# Fitting a minibinder to a DinB family protein

How does a small protein cover a surface that is partly greasy and partly charged? The target, a DinB family protein from a Chloroflexota bacterium, offers a largely helical site where leucine, methionine and valine lie among acidic and basic residues. A binder must bury the former without stranding the latter.

Target sequence: MSEASRLVQMTDQLLSEILNSLTDMSKETLNMDLDIPEVNSLYVLARHVLGSVEEWGLYFGTGHQVQRDRDSEFKASGEINELIEYKNSWMPLLHERASNIDDSQLNNDSWRPEPGISIGDALLHTVDHTAVHLGHLQLTKQLIEHQAIRTIRRL

Starting binder, 63 residues in two helices: MKFTKKEIEELLEAAEELTKEKRKYYIKQAKKYKNQPRASKILIQIANSWEQSYKKLKKILNS

Predicted complex (target, then binder):
């Protein structure tokens, strides 16, 4: 297995862990605003990391251009199936394109418009960024579960 | 939304335990991939990122 394919596999596994941890949550719990500065809802965290992997992995890392509205990710709400369907709409293509990247190409410039980031760096970013958000999400989940706030209405 | 001091202690204890388990897991995985240097390096970085996430949560809840 090439190093590019390994990094994509790791990112996919981390994303799956994020989404699997959310599958049993009500829409209300998933979108709960804890009203704590710098603490995003579980939905926003998951939506943001998916958008980042699509951009940094699929686009910057493998050259398949995407359009991303990063600011909208932090205002999003929805249901878990929307996130699963979103991931599934591009993750197979990411695996396919990564399988065509030889280890010798990892130091080549990525497709990011700004210079200075290699293909390998872009794929490393997806693993690192996803892992950070998995940690934030799991710890946020503990806050929500401890409060037993499944019955608290938003605003 | 307010947590009591005892609730904060319990939350941080649970978070610390989870963090220790995830760090141990990713350090162990990094040893399996010594012949793939980017994969091995990033698994160590993932282990460290769990520690940083715990420290951030601790700071937020104690502020």
């Amino acid at each position: 297995m090439s190093e590019a394919s390994r990094l994509v596999q790791m990112t996919d596994q981390l994303l799956s862990e994020i989404l699997n941890s959310l599958t049993d949550m009500s829409k209300e719990t998933l979108n709960m605003d804890l009203d704590i500065p710098e603490v995003n809802s579980l939905y926003v965290l998951a939506r943001h990391v998916l958008g980042s992997v699509e951009e940094w992995g699929l686009y910057f890392g493998t050259g398949h251009q995407v359009q991303r509205d990063r600011d909208s990710e932090f205002k999003a709400s929805g249901e878990i199936n929307e996130l699963i369907e979103y991931k599934n709409s591009w993750m197979p293509l990411l695996h396919e394109r990564a399988s065509n990247i030889d280890d010798s190409q990892l130091n080549n410039d990525s497709w990011r418009p700004e210079p200075g980031i290699s293909i390998g760096d872009a794929l490393l970013h997806t693993v690192d960024h996803t892992a950070v958000h998995l940690g934030h999400l799991q710890l946020t989940k503990q806050l929500i579960e401890h409060q037993a706030i499944r019955t608290i209405r938003r605003l | 939304m307010k947590f009591t001091k005892k609730e904060i202690e319990e939350l941080l204890e649970a978070a610390e335990e989870l963090t220790k388990e995830k760090r141990k897991y990713y350090i162990k995985q990094a040893k399996k991939y010594k012949n793939q240097p980017r994969a091995s390096k990033i698994l160590i970085q993932i282990a460290n990122s769990w520690e940083q996430s715990y420290k951030k949560l601790k700071k937020i809840l104690n502020s």

Every structure and binding change here is a computational prediction, not an observation. Each step makes several swaps in the working design, the best so far, and is compared with it. Swapped residues always belong to the binder.

## Step 1: Leu18Arg + Ile42Leu

The starting binder cannot be placed reliably on the target, so Leu18 (first helix) and Ile42 (second helix) have no known partners. For predicted binding, these swaps are harmful. The placement stays uncertain, leaving no contacts to explain why.

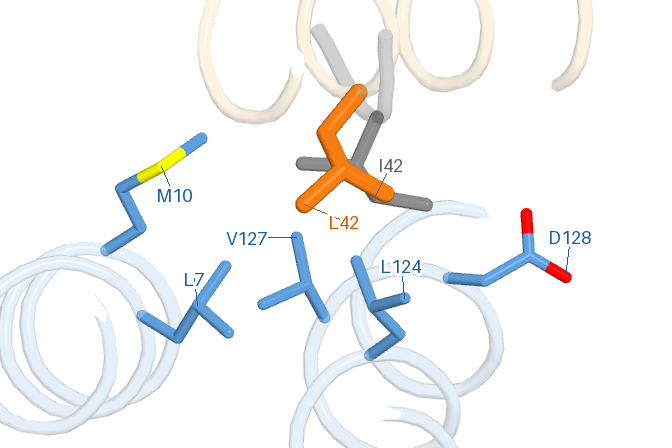
Ile42Leu with target Met10 and Val127, the old side chain in gray, the new in orange and target residues in blue. Only one of the repeated predictions is pictured each time, with dashes for its possible hydrogen bonds; a bond that most other predictions lack is treated as absent in the text.

## Step 2: Phe3Leu + Ala39Tyr + Leu43Ala + Leu61Tyr

Phe3 lies in the N-terminal loop and the others in the second helix, all without assignable contacts. We'd expect this variant to bind more weakly than the working design. Again no dependable complex emerges.

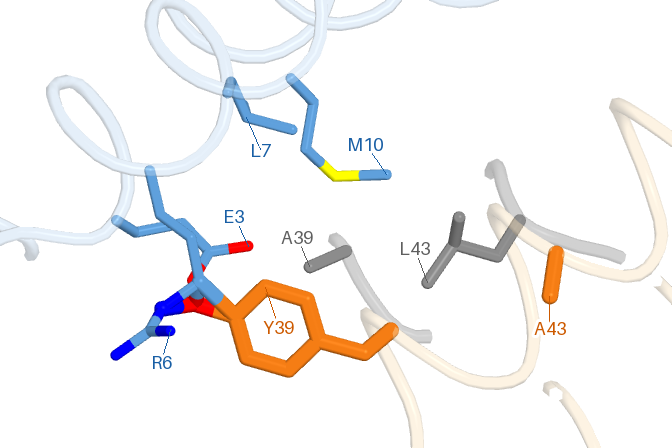
Ala39Tyr + Leu43Ala with target Glu3, Arg6, Leu7 and Met10.

## Step 3: Phe3Ile + Glu10Asp + Pro37Ala + Tyr54Trp

These swaps span the loop and both helices, where partners remain unknown. Assessed for binding, the modelled variant holds the target less strongly. Its position is also unresolved, and the starting sequence remains the working design.

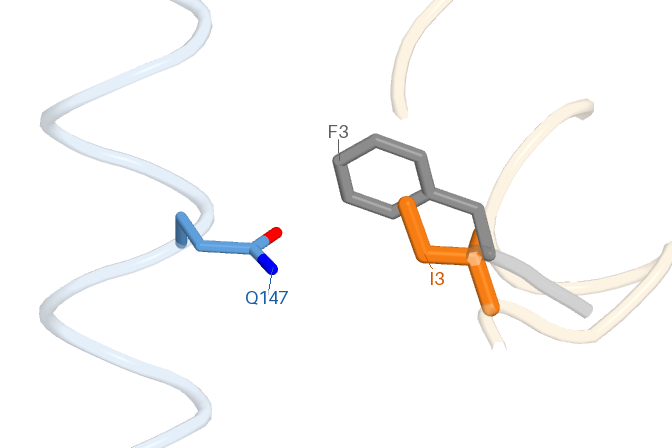
Phe3Ile with target Gln147, the old binder superimposed on the new pose.

## Step 4: Ile42Ala + Leu43Asn

Two bulky neighbors in the second helix, neither with defined contacts, give way to a small residue and a polar one. In silico, affinity improves greatly, and this becomes the working design.

A definite complex appears, with Ala42 against target Met10 and Val127, and Asn43 beside that same methionine. Removing bulk probably lets the helix settle close to the target, though the two swaps cannot be separated.

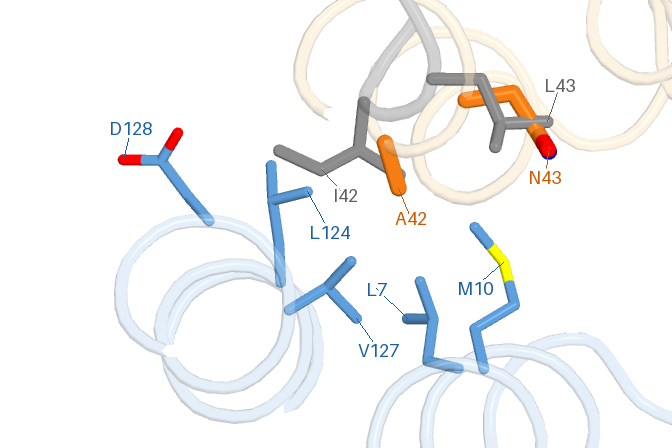
Ile42Ala + Leu43Asn with target Leu7, Met10 and Val127.

## Step 5: Met1Ser + Arg38Glu + Ala42Val

Binder Met1 grazes target Arg150, and Ala42 occupies its new seat. Arg38, early in the second helix, lies against target Leu7 and Gly120, hydrogen-bonds to Asn107 and Ser118, and forms a salt bridge with Asp121. Predicted engagement of the target wanes sharply.

The defined placement is lost. Glutamate may be repelled by target Asp121, and valine may crowd the space alanine fits.

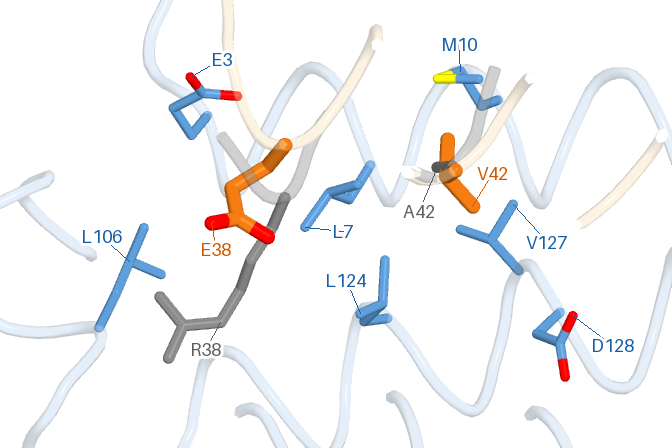
Arg38Glu + Ala42Val with target Glu3, Leu7, Met10 and Val127.

## Step 6: Phe3His + Leu11Gln + Ala39Leu + Lys56Arg

Phe3 rests on target His146, Leu11 brushes Gln142, Ala39 meets Glu3 and Arg6, and Lys56 lies along Leu139. With these swaps, the binder is expected to bind less tightly.

His3 only skims target Arg153. Leu39 adds contact with target Leu7, but binder Gln36 loses its hydrogen bonds to the target's N-terminal end. Leucine may be too long here, and the lost phenyl contact could also matter.

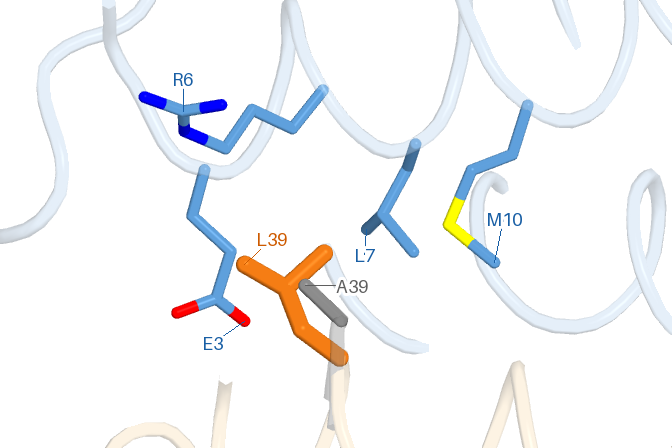
Ala39Leu with target Glu3, Arg6 and Leu7.

## Step 7: Gln45Arg + Lys56Leu

In the second helix, Gln45 just reaches target Asp128, while Lys56 leans on Leu139. For predicted binding, the pair is inconsequential, and it is not kept.

Arg45 forms a salt bridge with target Asp128, and Leu56 retains the lysine's partner. An exposed ion pair may barely repay the cost of displacing water.

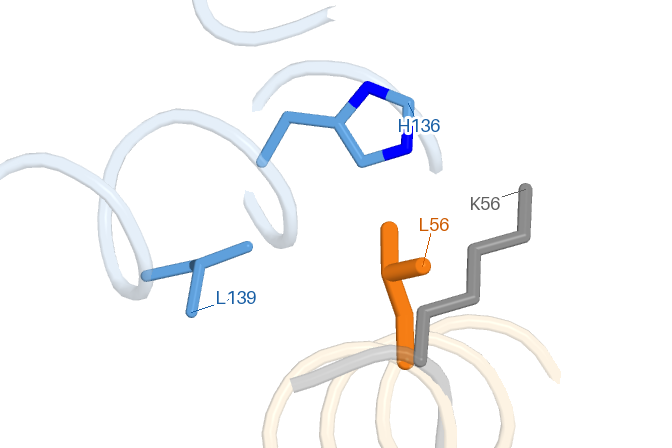
Lys56Leu with target His136 and Leu139, the old binder superimposed on the new pose.

## Step 8: Leu11Gln + Leu61Ala

Leu11, in the first helix, lightly touches target Gln142; Leu61, near the C-terminus, has no lasting partner. We'd expect binding on par with the working design's, which stays in place.

Gln11 hydrogen-bonds to target His146, and Ala61 stays clear. Both positions seem peripheral, suggesting that Leu11Gln was not the main problem in step 6.

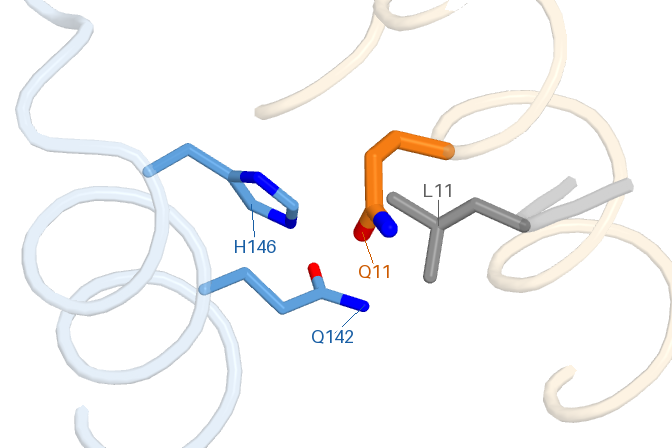
Leu11Gln with target Gln142 and His146.

## Step 9: Met1Ala + Tyr26Leu

Binder Met1 and Tyr26 make glancing contact with target Arg150 and Leu14, respectively. In the model, this variant binds less strongly.

The Ala1 backbone hydrogen-bonds to target Arg150, while Leu26 falls out of reach and binder Asn43 leaves target Met10. Such small changes do not clearly explain the loss.

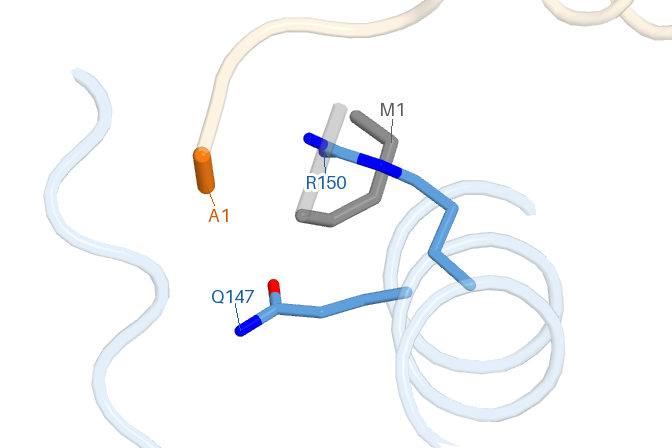
Met1Ala with target Gln147 and Arg150, the old binder superimposed on the new pose.

## Step 10: Ile8Ser + Ala39Val + Gln45Asn + Ser53Thr

Ile8 has no regular partner. Along the second helix, Ala39 meets target Glu3 and Arg6, Gln45 grazes Asp128, and Ser53 covers Gly135. In silico, affinity improves, and all four swaps are carried forward.

Val39 extends its contacts to target Leu7, Asn45 hydrogen-bonds to Asp128, and Thr53 stays over Gly135. Ser8 remains off the interface. Modest adjustments of shape probably tighten the fit, but none can be credited alone.

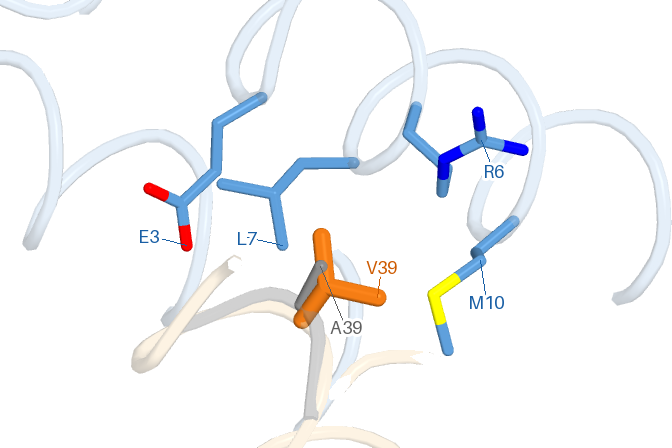
Ala39Val with target Glu3, Arg6 and Leu7.

## Step 11: Phe3Leu + Val39Ala + Ala42Ile + Lys56Leu

Phe3 now covers target Leu143 and His146. Val39 touches target Glu3, Arg6 and Leu7, Ala42 touches Met10 and Val127, and Lys56 touches Leu139. Computed engagement wanes markedly.

Leu3, Ala39 and Leu56 all lose contact area. Ile42 spreads onto target Leu124 and Asp128, yet the Arg38 salt bridge and Asn45 hydrogen bond break. The larger side chain may prop the helix away from its seat.

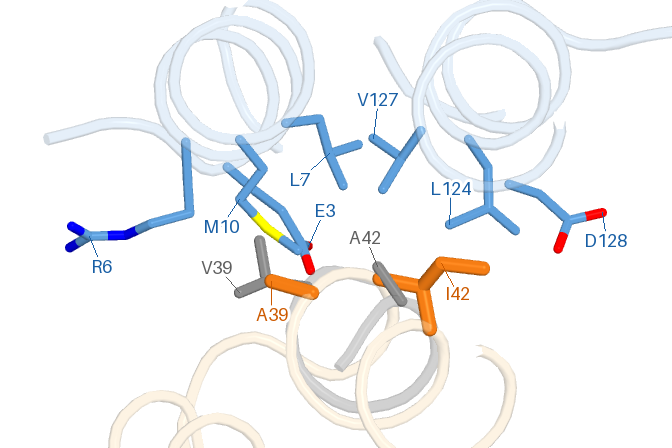
Ala42Ile + Val39Ala with target Leu7, Met10, Leu124 and Val127.

## Step 12: Phe3Leu + Ala42Gln

Phe3 again starts against target Leu143 and His146, and Ala42 against Met10 and Val127. With this pair, the binder is expected to bind far less tightly.

Leu3 makes only faint contacts. Gln42 reaches target Leu124, while binder Arg38 leaves target Leu7, Gly120 and Asp121. Crowding at position 42 is again plausible, although both this step and the previous one also remove Phe3.

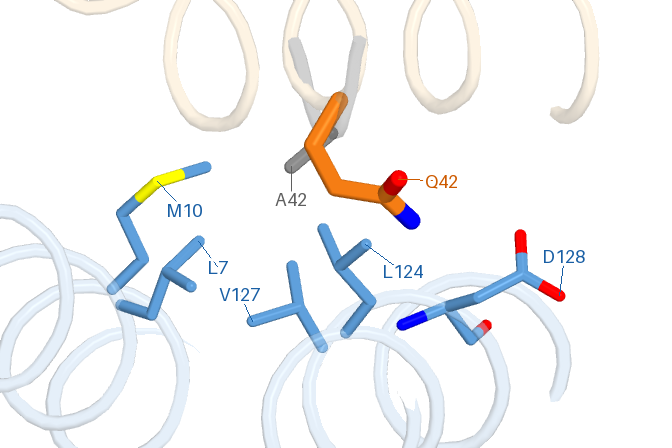
Ala42Gln with target Met10, Leu124 and Val127.

## Step 13: Phe3Tyr + Leu11Met + Arg38Gln + Leu57Phe

Phe3 and Leu11 share target His146, Leu57 rests on Leu139, and Arg38 holds its polar network around Asp121. For predicted binding, the swaps make little difference, and they are set aside.

Tyr3 keeps the ring's contacts and adds hydrogen bonds to target Gln147 and the Leu143 backbone. Met11 and Phe57 both reach target Gln142 and Leu143. Gln38, however, touches only target Glu3, so gains and losses may cancel.

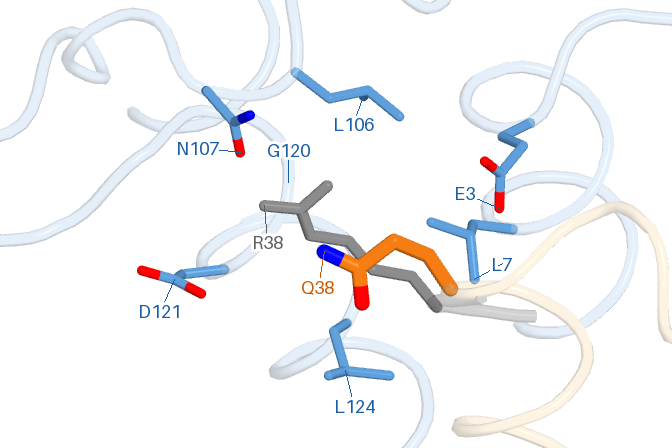
Arg38Gln with target Glu3, Leu7, Gly120 and Asp121.

## Step 14: Arg38Leu + Ile46Val + Lys56Leu

Arg38 pairs with target Asp121 and lies across Leu7 and Gly120. Ile46 touches target Leu14, Val127 and Ala131, and Lys56 touches Leu139. We'd expect stronger binding from this variant, which becomes the working design.

Leu38 gives up the salt bridge but nestles among target Leu7, Leu106 and Gly120. Val46 keeps target Leu14 and Ala131, Leu56 keeps Leu139, and binder Asn43 regains Met10. Nonpolar burial at 38 and reduced bulk at 46 are plausible causes, since Lys56Leu brought no evident gain in step 7.

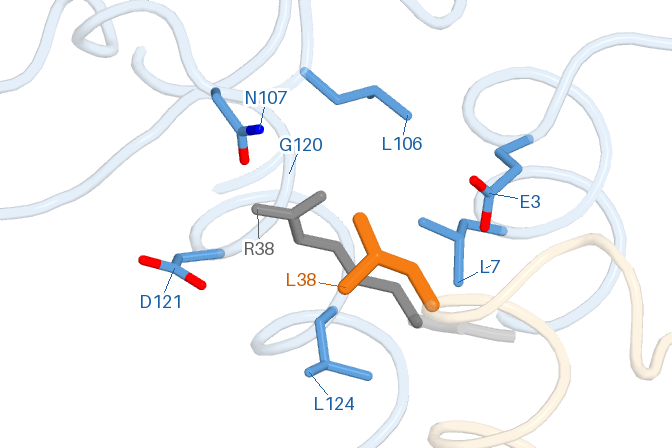
Arg38Leu with target Leu7, Leu106, Gly120 and Asp121.

## Step 15: Phe3Asn + Lys22Leu + Val39Met + Lys41Leu

Phe3 lies on target Leu143 and His146, and Lys22 pairs with Glu17. Val39 meets target Glu3, Arg6 and Leu7, and Lys41 meets Leu124. The modelled variant binds less strongly.

Met39 and Leu41 keep their partners, but Asn3 and Leu22 disengage, and binder Glu7 loses its salt bridge to target Arg150. Losing the ring and these ion pairs likely costs affinity.

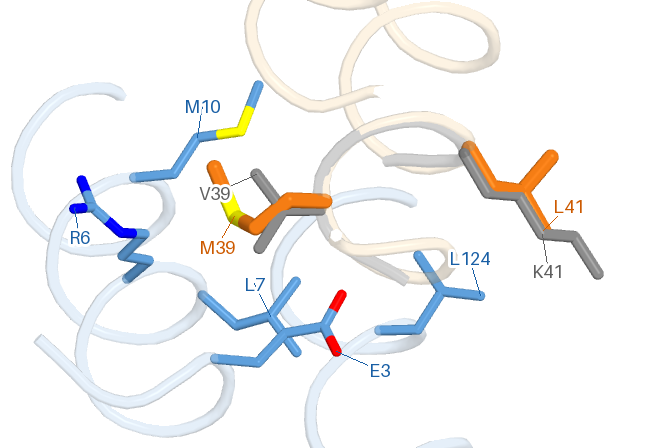
Val39Met + Lys41Leu with target Arg6, Leu7 and Leu124.

## Step 16: Lys22Glu + Leu38Phe + Ala42Lys

Lys22 pairs with target Glu17, Leu38 sits among Leu7, Leu106 and Gly120, and Ala42 faces Met10 and Val127. In silico, affinity declines steeply.

No reliable placement survives. Glu22 would face a like charge, Phe38 may overfill its hollow, and Lys42 would push a long, charged chain into a tight nonpolar spot.

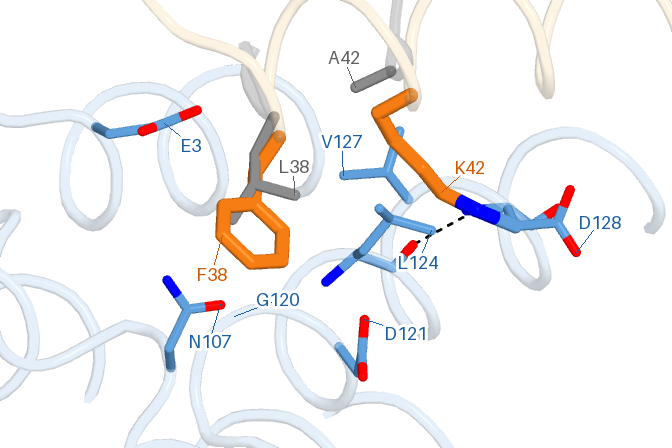
Leu38Phe + Ala42Lys with target Gly120, Asp121, Leu124 and Val127.

## What this target wants

The best design comes from step 14 and combines the swaps of steps 4, 10 and 14. Its interface is confidently modelled, and its predicted binding is far better than the starting binder's.

Final sequence: MKFTKKESEELLEAAEELTKEKRKYYIKQAKKYKNQPLVSKANINVANSWEQTYKLLKKILNS

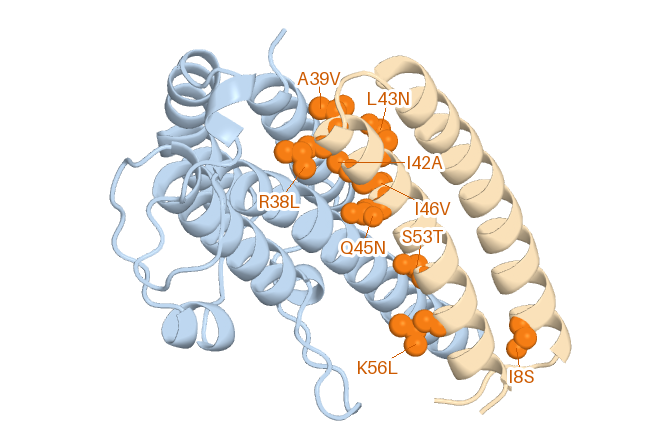
The final complex, with the target pale blue, the binder pale orange and side chains that differ from the start as orange spheres.

The predictions favor a second helix that lies close to the target. The clearest preference is for alanine at binder position 42, facing target Met10 and Val127, with Asn43 alongside. Around it they favor moderately sized nonpolar side chains: Leu38 by target Leu7 and Leu106, Val39 by Leu7, and Val46 by Leu14 and Ala131. Farther along, binder Trp50 covers target Leu134, and Thr53, Leu56 and Leu57 gather around Leu139.

At the edges, the favored design has an aromatic ring at position 3 against target Leu143 and His146. Its polar side chains meet complementary target partners: Asn45 with Asp128, Lys22 with Glu17, and Glu7 with Arg150 and Arg153.

The predictions argue against anything larger than alanine at 42, long side chains at 39, acidic residues at 22 or 38, and loss of the phenyl ring at 3. Because these swaps all came in groups, each preference remains an inference.